Side-chain requirements for a nanobody against a Duganella DUF4160 protein

A surface that mixes oily and charged groups poses a chemical problem: a binder must shield the former from water without leaving the latter buried and unpaired. The DUF4160 domain-containing protein from Duganella presents such a mixture across its N-terminal segment and a helical face. All structures and binding effects here are computed, not measured, and may be mistaken.

Target sequence: MPAILRYKGYKFFFFSNEGLPREPVHVHVQGQGGLAKIWIEPEVTAAHSSGIPAKTMRELVRFVAEHRDYFIDMWKEYFDD

Starting nanobody: QVQLVESGGGLVQAGGSLRLSCAASGRTSSIHIMGWFRQAPGKERDIVAAINIRSGITYYADSVKGRFTISRDNAKNTVYLQMNSLKPEDTAVYYCNADQEDPETGEDYYSWGQGTQVTVSS

Computed backbone of the complex, before any changes:
């Protein structure tokens, strides 16, 4: 899955089929042997994670929240919303 | 499969400006995002800016927002980083990066340039 952003060794991306049926806006994160899903709407929260230390997960959620508009813009572009 | 060549680095006084270029060659048609990362001695390579090739949507790290501008010339397969109001903290090796997906396999791959030094003196 192509990256929409890379940050601190983590790849942020969308799955191509998750916009059908439409889920709330979210992003997937992969890196350093770990995986996560982060909801963006209605607010930025962790959905689930595996293999990512709790401190790092909090940092990634904060990063997504701080750049929420970027992730929403990329979602709309990727899924033609 | 893609070669990236950075240029435009150098020594500049604080408050000055530089413009970095990154020319992509080879199999460039599947590039969907290009960006700039930087690495200061003893630190990790951190993202500075990125641009989505199709939409022009841009990302900036908070530390450079308002001072740096990323842009792309699609005809030349080149991205630029205009760096204004430079600070000593901006001193680093700047690396261009390109993200692409193999259209046949769906496999991700990405390329890095060799880097260009930017030094900002106080």
């Amino acid at each position: 899955m192509p990256a929409i952003l890379r940050y601190k060794g983590y790849k942020f991306f969308f799955f191509s089929n998750e916009g059908l049926p439409r889920e709330p806006v979210h992003v997937h994160v992969q890196g350093q042997g770990g995986l996560a899903k982060i909801w963006i709407e209605p607010e930025v929260t962790a959905a689930h994670s595996s293999g990512i230390p709790a401190k790092t997960m909090r940092e990634l959620v904060r990063f997504v929240a701080e750049h929420r508009d970027y992730f929403i813009d990329m979602w709309k572009e990727y899924f033609d919303d | 499969q893609v070669q990236l060549v950075e240029s435009g680095g150098g020594l500049v006084q604080a408050g000055g400006s530089l413009r970095l270029s990154c020319a992509a060659s080879g199999r460039t048609s599947s590039i969907h995002i290009m960006g700039w990362f930087r690495q200061a001695p003893g630190k990790e390579r951190d993202i500075v800016a990125a641009i989505n090739i199709r939409s022009g949507i841009t990302y900036y790290a908070d530390s450079v927002k308002g001072r740096f501008t990323i842009s792309r010339d699609n005809a030349k397969n080149t991205v630029y980083l205009q760096m204004n109001s430079l600070k000593p903290e901006d001193t680093a090796v700047y690396y261009c990066n390109a993200d692409q997906e193999d259209p046949e396999t769906g496999e991700d791959y990405y390329s890095w340039g060799q880097g260009t030094q930017v030094t900002v003196s106080s």

Numbering is sequential along each chain, not by an antibody scheme. Every swap is in the nanobody, and each step is built on and compared with the reference, the best design so far.

Step 1. Under N52→S + P103→D, predicted affinity moves sharply upward, and this design becomes the reference. In CDR2, serine keeps asparagine's contact with target M74, while binder R54 gains a hydrogen bond to the backbone of target E77. The smaller residue may let the loop settle closer. Position 103 in CDR3 has no lasting contact either way, but its contribution cannot be separated.

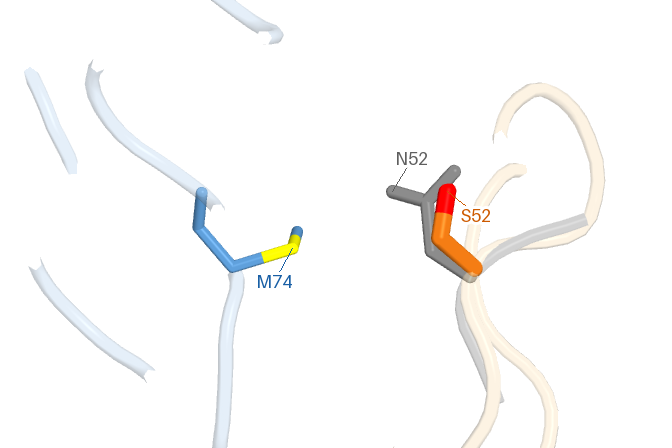
N52→S beside target M74, with the old side chain gray, the new one orange and the target blue. Throughout, dashed lines are the polar contacts of just the one model drawn; the text counts only contacts that most of the models share.

Step 2. The modeling suggests that I33→V + I57→N + T58→V greatly loosens binding, and no reliable complex emerges. In the reference, I33 in CDR1 meets target I4, I57 in CDR2 spans target Y70, D73, M74 and E77, and T58 only grazes that tyrosine. Shortening one isoleucine and making the other polar plausibly sacrifices hydrophobic burial.

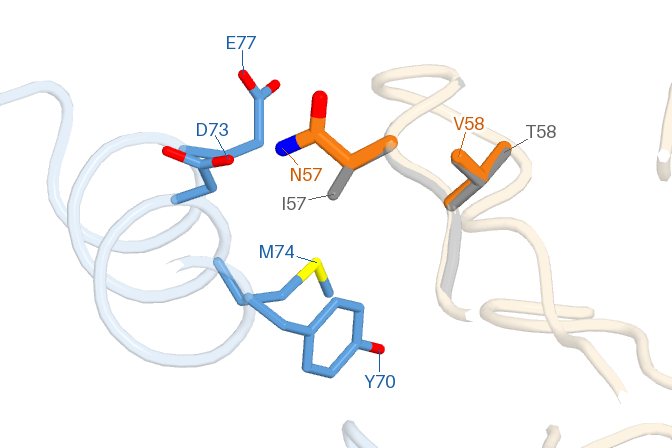
I57→N + T58→V overlaid on the earlier pose, near target Y70, D73, M74 and E77.

Step 3. S52→T + I57→T is expected to make the nanobody bind much worse. T52 still meets target M74. T57 retains target Y70 and M74 and hydrogen-bonds to E77, but loses D73. Binder R54 loses its hydrogen bond and salt bridge to target E77, and binder I33 leaves target I4. The new polar bond apparently cannot offset these losses.

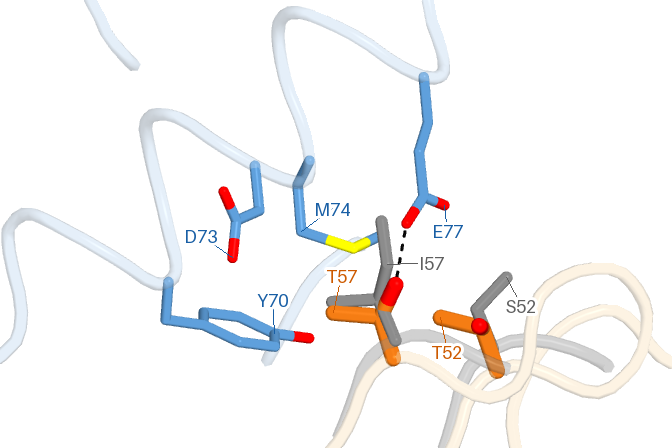
I57→T + S52→T with target Y70, D73, M74 and E77.

Step 4. Here S52→P + E101→D + Y110→W lowers predicted binding steeply. Position 52 keeps target M74, while in CDR3, D101 sits closer against target P2 and W110 keeps target R6. However, framework F37 loses that arginine, and binder R54 again loses both bonds to target E77. Proline may distort CDR2, though it is not tested alone.

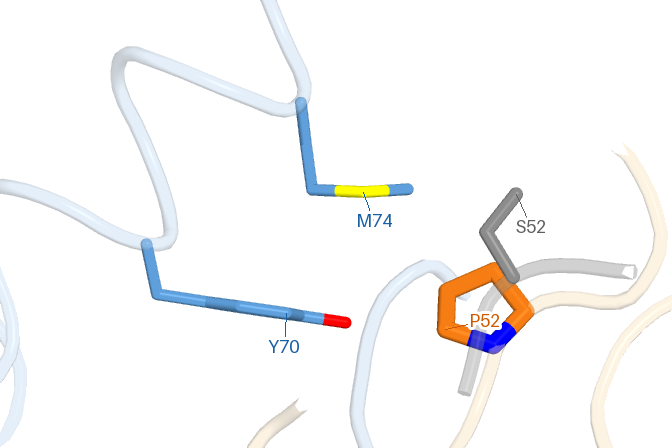
S52→P near target Y70 and M74.

Step 5. The effect of I33→L + R54→K + D99→E + Q100→S is a clear rise in computed affinity, and all four swaps carry forward. L33 keeps target I4. K54 trades arginine's bonds to target E77 for packing there and a salt bridge to target D80, while binder S55 stops packing against E77. In CDR3, the longer E99 preserves the salt bridge to target R6 and also reaches A3, and S100 newly brushes target P2. Added reach may help, but the credit is shared.

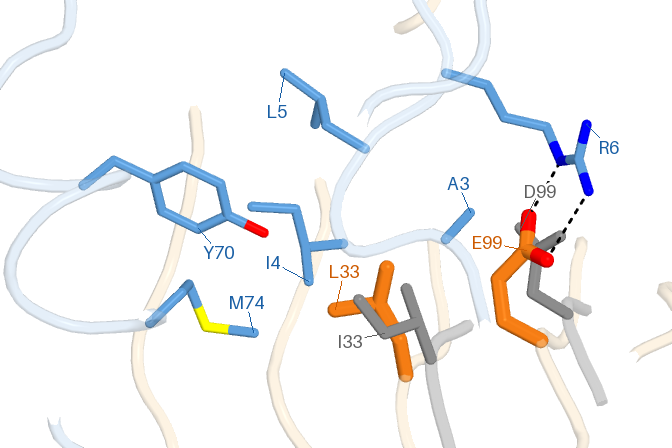
I33→L + D99→E with target A3, I4, L5, R6, Y70 and M74.

Step 6. Under L33→I + I57→V + T58→I + D108→M, predicted affinity falls far, and the binder's placement is uncertain. D108 in the reference's CDR3 lies against target M1 and P2 and pairs with K11. Methionine cannot form that salt bridge, and valine at 57 offers the helix less surface. Either could contribute.

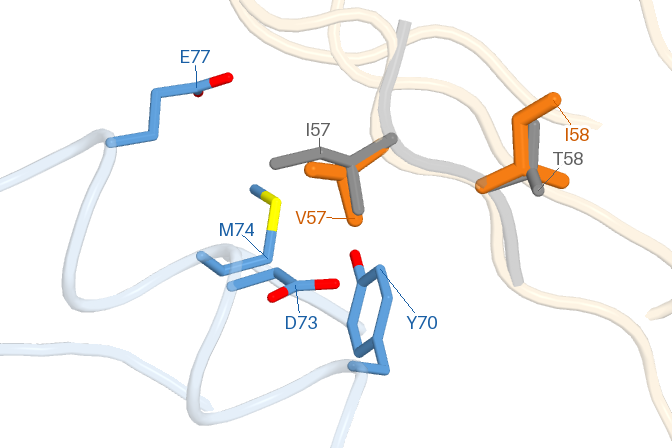
I57→V + T58→I overlaid on the earlier pose, near target Y70, D73, M74 and E77.

Step 7. The modeled complex suggests that Y59→S + D108→E loosens binding markedly. The nanobody adopts a different pose. Y59 in CDR2 covers target L5, F63, H67 and Y70 in the reference, whereas S59 meets target M1. E108 moves to target H48, pairing with K37 but approaching the like charge of E23. Losing the large ring may remove an anchor.

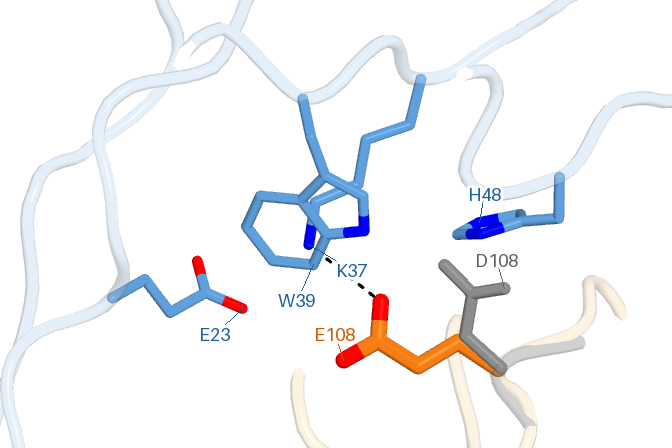
D108→E near target E23, K37, W39 and H48, with the old binder overlaid on the new pose.

Step 8. S52→M + I57→Y + D108→W + Y110→N is predicted to make binding far worse, with no dependable pose. Methionine cannot reproduce the hydrogen bond that S52 makes to target E77 in the reference. Tyrosine may crowd the helix, and CDR3 gives up both an acid and the ring beside target R6.

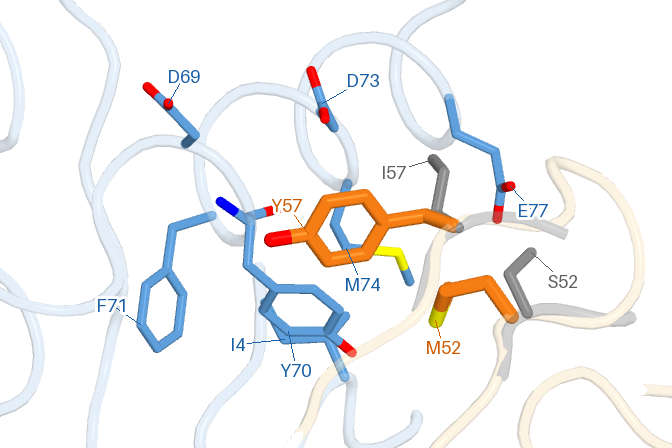
I57→Y + S52→M overlaid on the earlier pose, near target Y70, D73, M74 and E77.

Step 9. Here L33→A + S52→G + S55→G + Y110→F strongly lowers expected binding, leaving the complex unresolved. Both serines hydrogen-bond to target E77 in the reference. Glycines remove their hydroxyls and may make CDR2 too flexible, while alanine offers little to target I4.

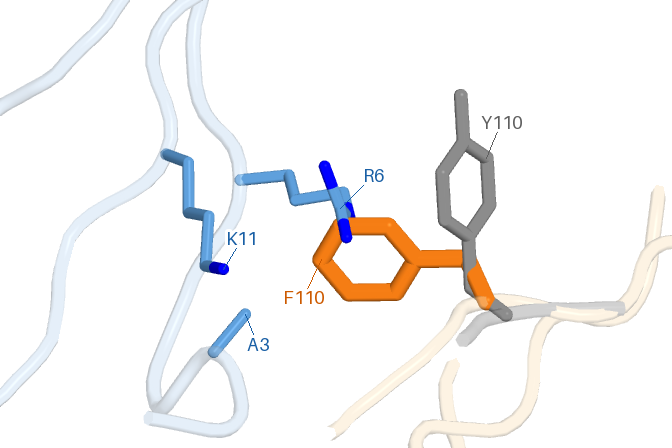
Y110→F overlaid on the earlier pose, near target A3, R6 and K11.

Step 10. The effect of I57→L + Y59→L + E99→P + D108→E is a large drop in predicted affinity, without a trustworthy pose. Proline removes the acid that pairs with target R6. The leucines remain hydrophobic but may fit the helix poorly.

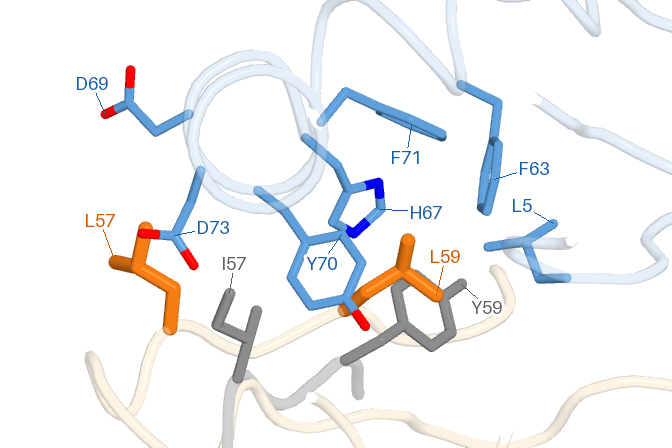
Y59→L + I57→L near target L5, F63, H67, Y70 and D73.

Step 11. Under S55→T + D108→W + Y110→H, computed affinity moves far downward, and docking is again unreliable. Threonine retains a hydroxyl that could serve target E77, so suspicion falls more on CDR3, where tryptophan may be too bulky beside target M1 and P2.

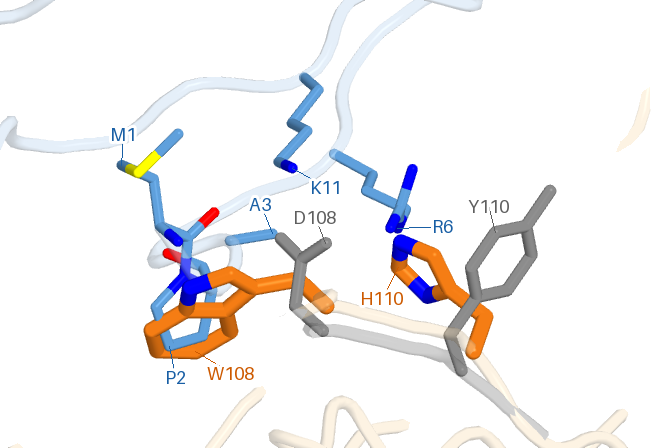
D108→W + Y110→H overlaid on the earlier pose, near target M1, P2, A3, R6 and K11.

Step 12. The model suggests that L33→I + S55→R leaves binding about the same, so the reference stands. I33 keeps target I4 and adds M74. R55 replaces serine's hydrogen bond to target E77 with a backbone-mediated one and lies against that residue. Binder H32 loses its bond to the backbone of target A3. These changes may roughly cancel.

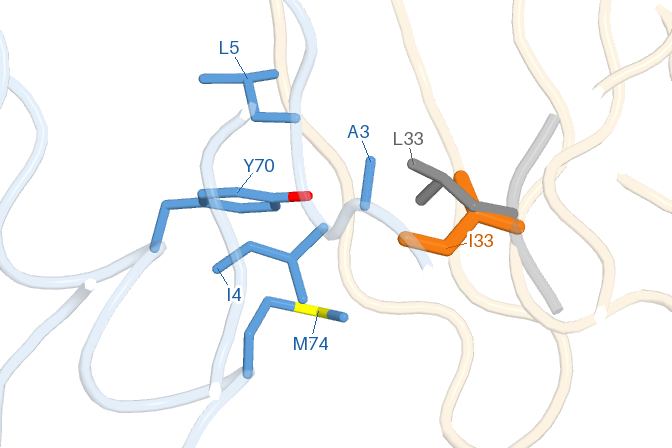
L33→I among target A3, I4, L5, Y70 and M74.

Step 13. I57→V + Y59→Q + S100→T + Y110→W is expected to make the nanobody bind much worse, and no credible pose results. Both CDR2 swaps withdraw nonpolar surface from around target Y70, a plausible cause, although the CDR3 changes cannot be excluded.

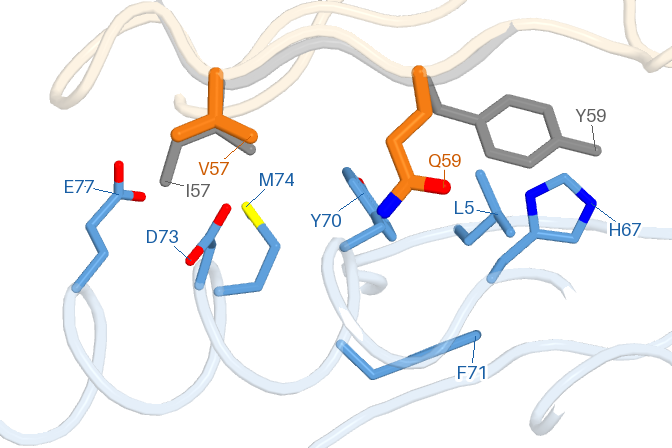
Y59→Q + I57→V overlaid on the earlier pose, near target L5, H67, Y70 and M74.

Step 14. Here S55→R + Y59→N lowers predicted binding. R55 behaves as in step 12, where it is tolerated, which points toward position 59. Asparagine hydrogen-bonds to target H67 and keeps Y70, but loses L5 and F63. A polar bond seems a poor exchange for that hydrophobic cover.

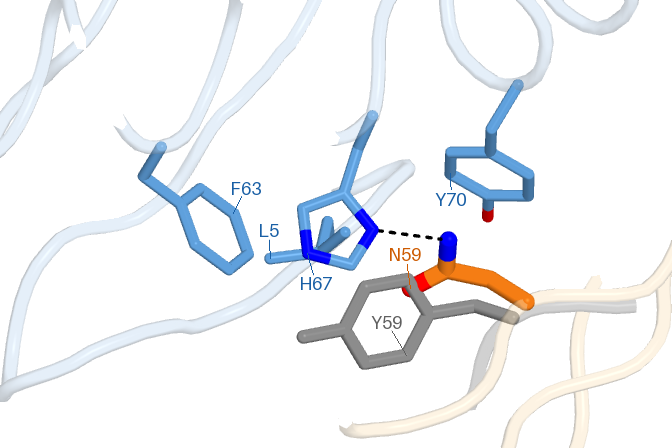
Y59→N with target L5, F63, H67 and Y70.

Step 15. The effect of H32→F + I57→L + D108→Y + Y110→T is a steep decline in modeled affinity. F32 keeps target P2 but loses the hydrogen bond to A3, L57 loses target E77, and Y108 keeps target M1 and P2 without the K11 salt bridge. T110 adds a hydrogen bond to target R6, yet binder E99 no longer packs against that arginine, nor binder S52 against target M74. No single loss clearly explains the decline.

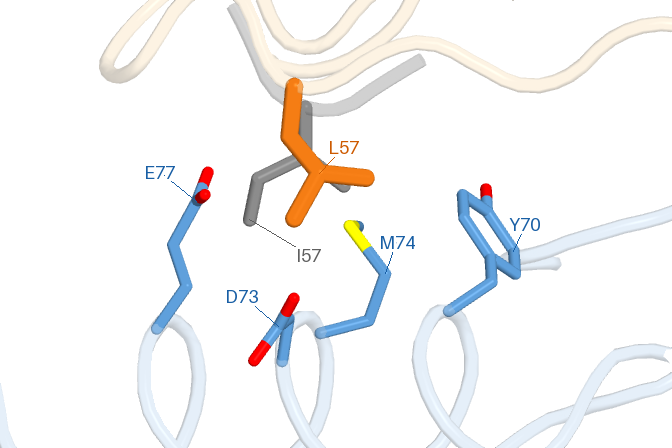
I57→L beside target Y70, D73, M74 and E77.

Step 16. Under S52→Y + S100→Y + Y110→D, predicted affinity moves downward. D110 gains a salt bridge to target R6, while Y100 finds no stable partner. Y52 lies against target M74 and E77, but the hydrogen bonds from positions 52 and 55 to E77 disappear, as does that from binder H32 to target A3. Disruption around CDR2 may outweigh the new charge pair.

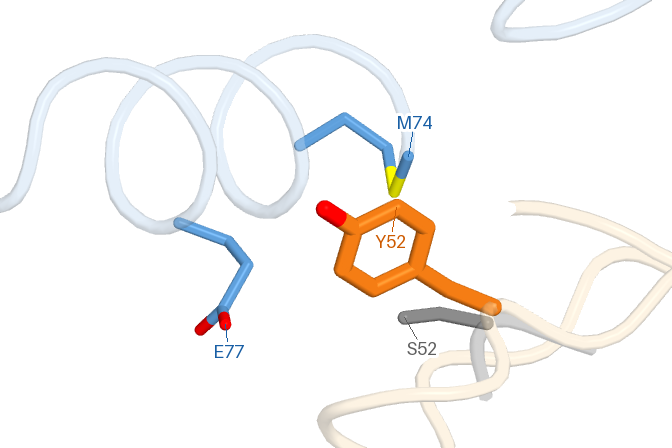
S52→Y with target M74 and E77.

Step 17. The modeled complex suggests that Y59→I + D108→T + Y110→E tightens binding, making this the reference. I59 retains target F63, H67 and Y70, though not L5. T108 keeps target M1 and P2 but surrenders the K11 salt bridge. E110 stays against target R6 and joins binder E99 in pairing with it. Binder I47 loses target L5, and binder I57 loses target E77. The second acid plausibly compensates, although no swap is isolated.

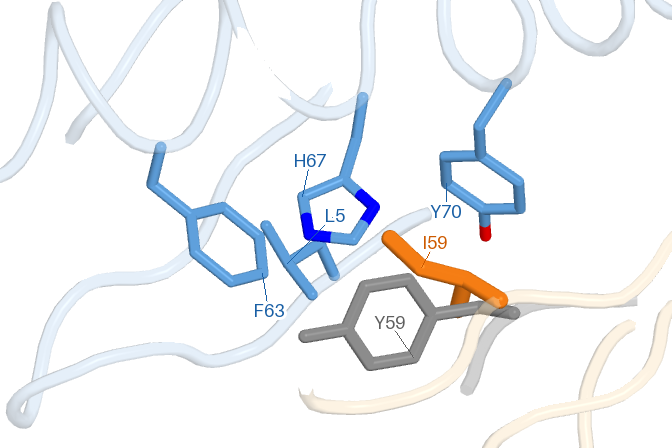
Y59→I with target L5, F63, H67 and Y70.

The best design combines steps 1, 5 and 17. Its interface is modeled with confidence, and it is predicted to bind far better than the starting nanobody.

Final sequence: QVQLVESGGGLVQAGGSLRLSCAASGRTSSIHLMGWFRQAPGKERDIVAAISIKSGITIYADSVKGRFTISRDNAKNTVYLQMNSLKPEDTAVYYCNAESEDDETGETYESWGQGTQVTVSS

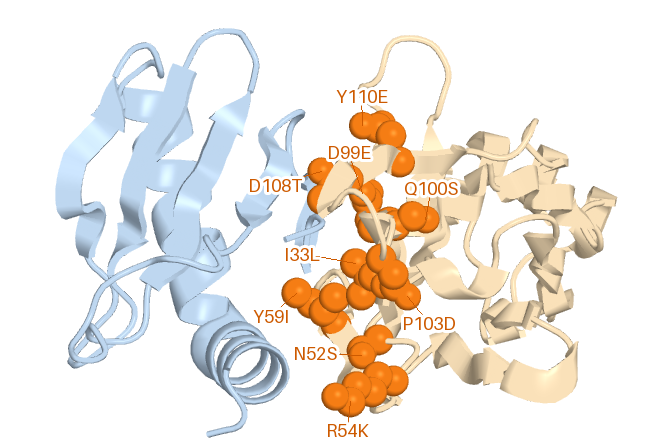
The final complex, with the target pale blue, the binder pale orange and side chains that differ from the start as orange spheres.

On the target's helical face, the predictions favor hydrophobic cover from CDR2. Isoleucine at 57 lies over target Y70, D73 and M74, and every design replacing it fares far worse, always alongside other swaps. At 59, tyrosine or isoleucine suits target F63, H67 and Y70, whereas polar replacements and leucine appear only in weaker designs. Serines at 52 and 55 supply hydrogen bonds to target E77, with lysine at 54 alongside. Arginine is tolerated at 55, but bulk, proline or glycine at 52 accompanies losses.

At the target's N-terminal segment, the predictions favor leucine or isoleucine at 33 against target I4, and glutamates at 99 and 110 around target R6. Aspartate or threonine at 108 suits target M1 and P2, and the salt bridge to target K11 appears dispensable. Large side chains at 108 are best avoided, as is trading hydrophobic cover on the helix for a lone hydrogen bond.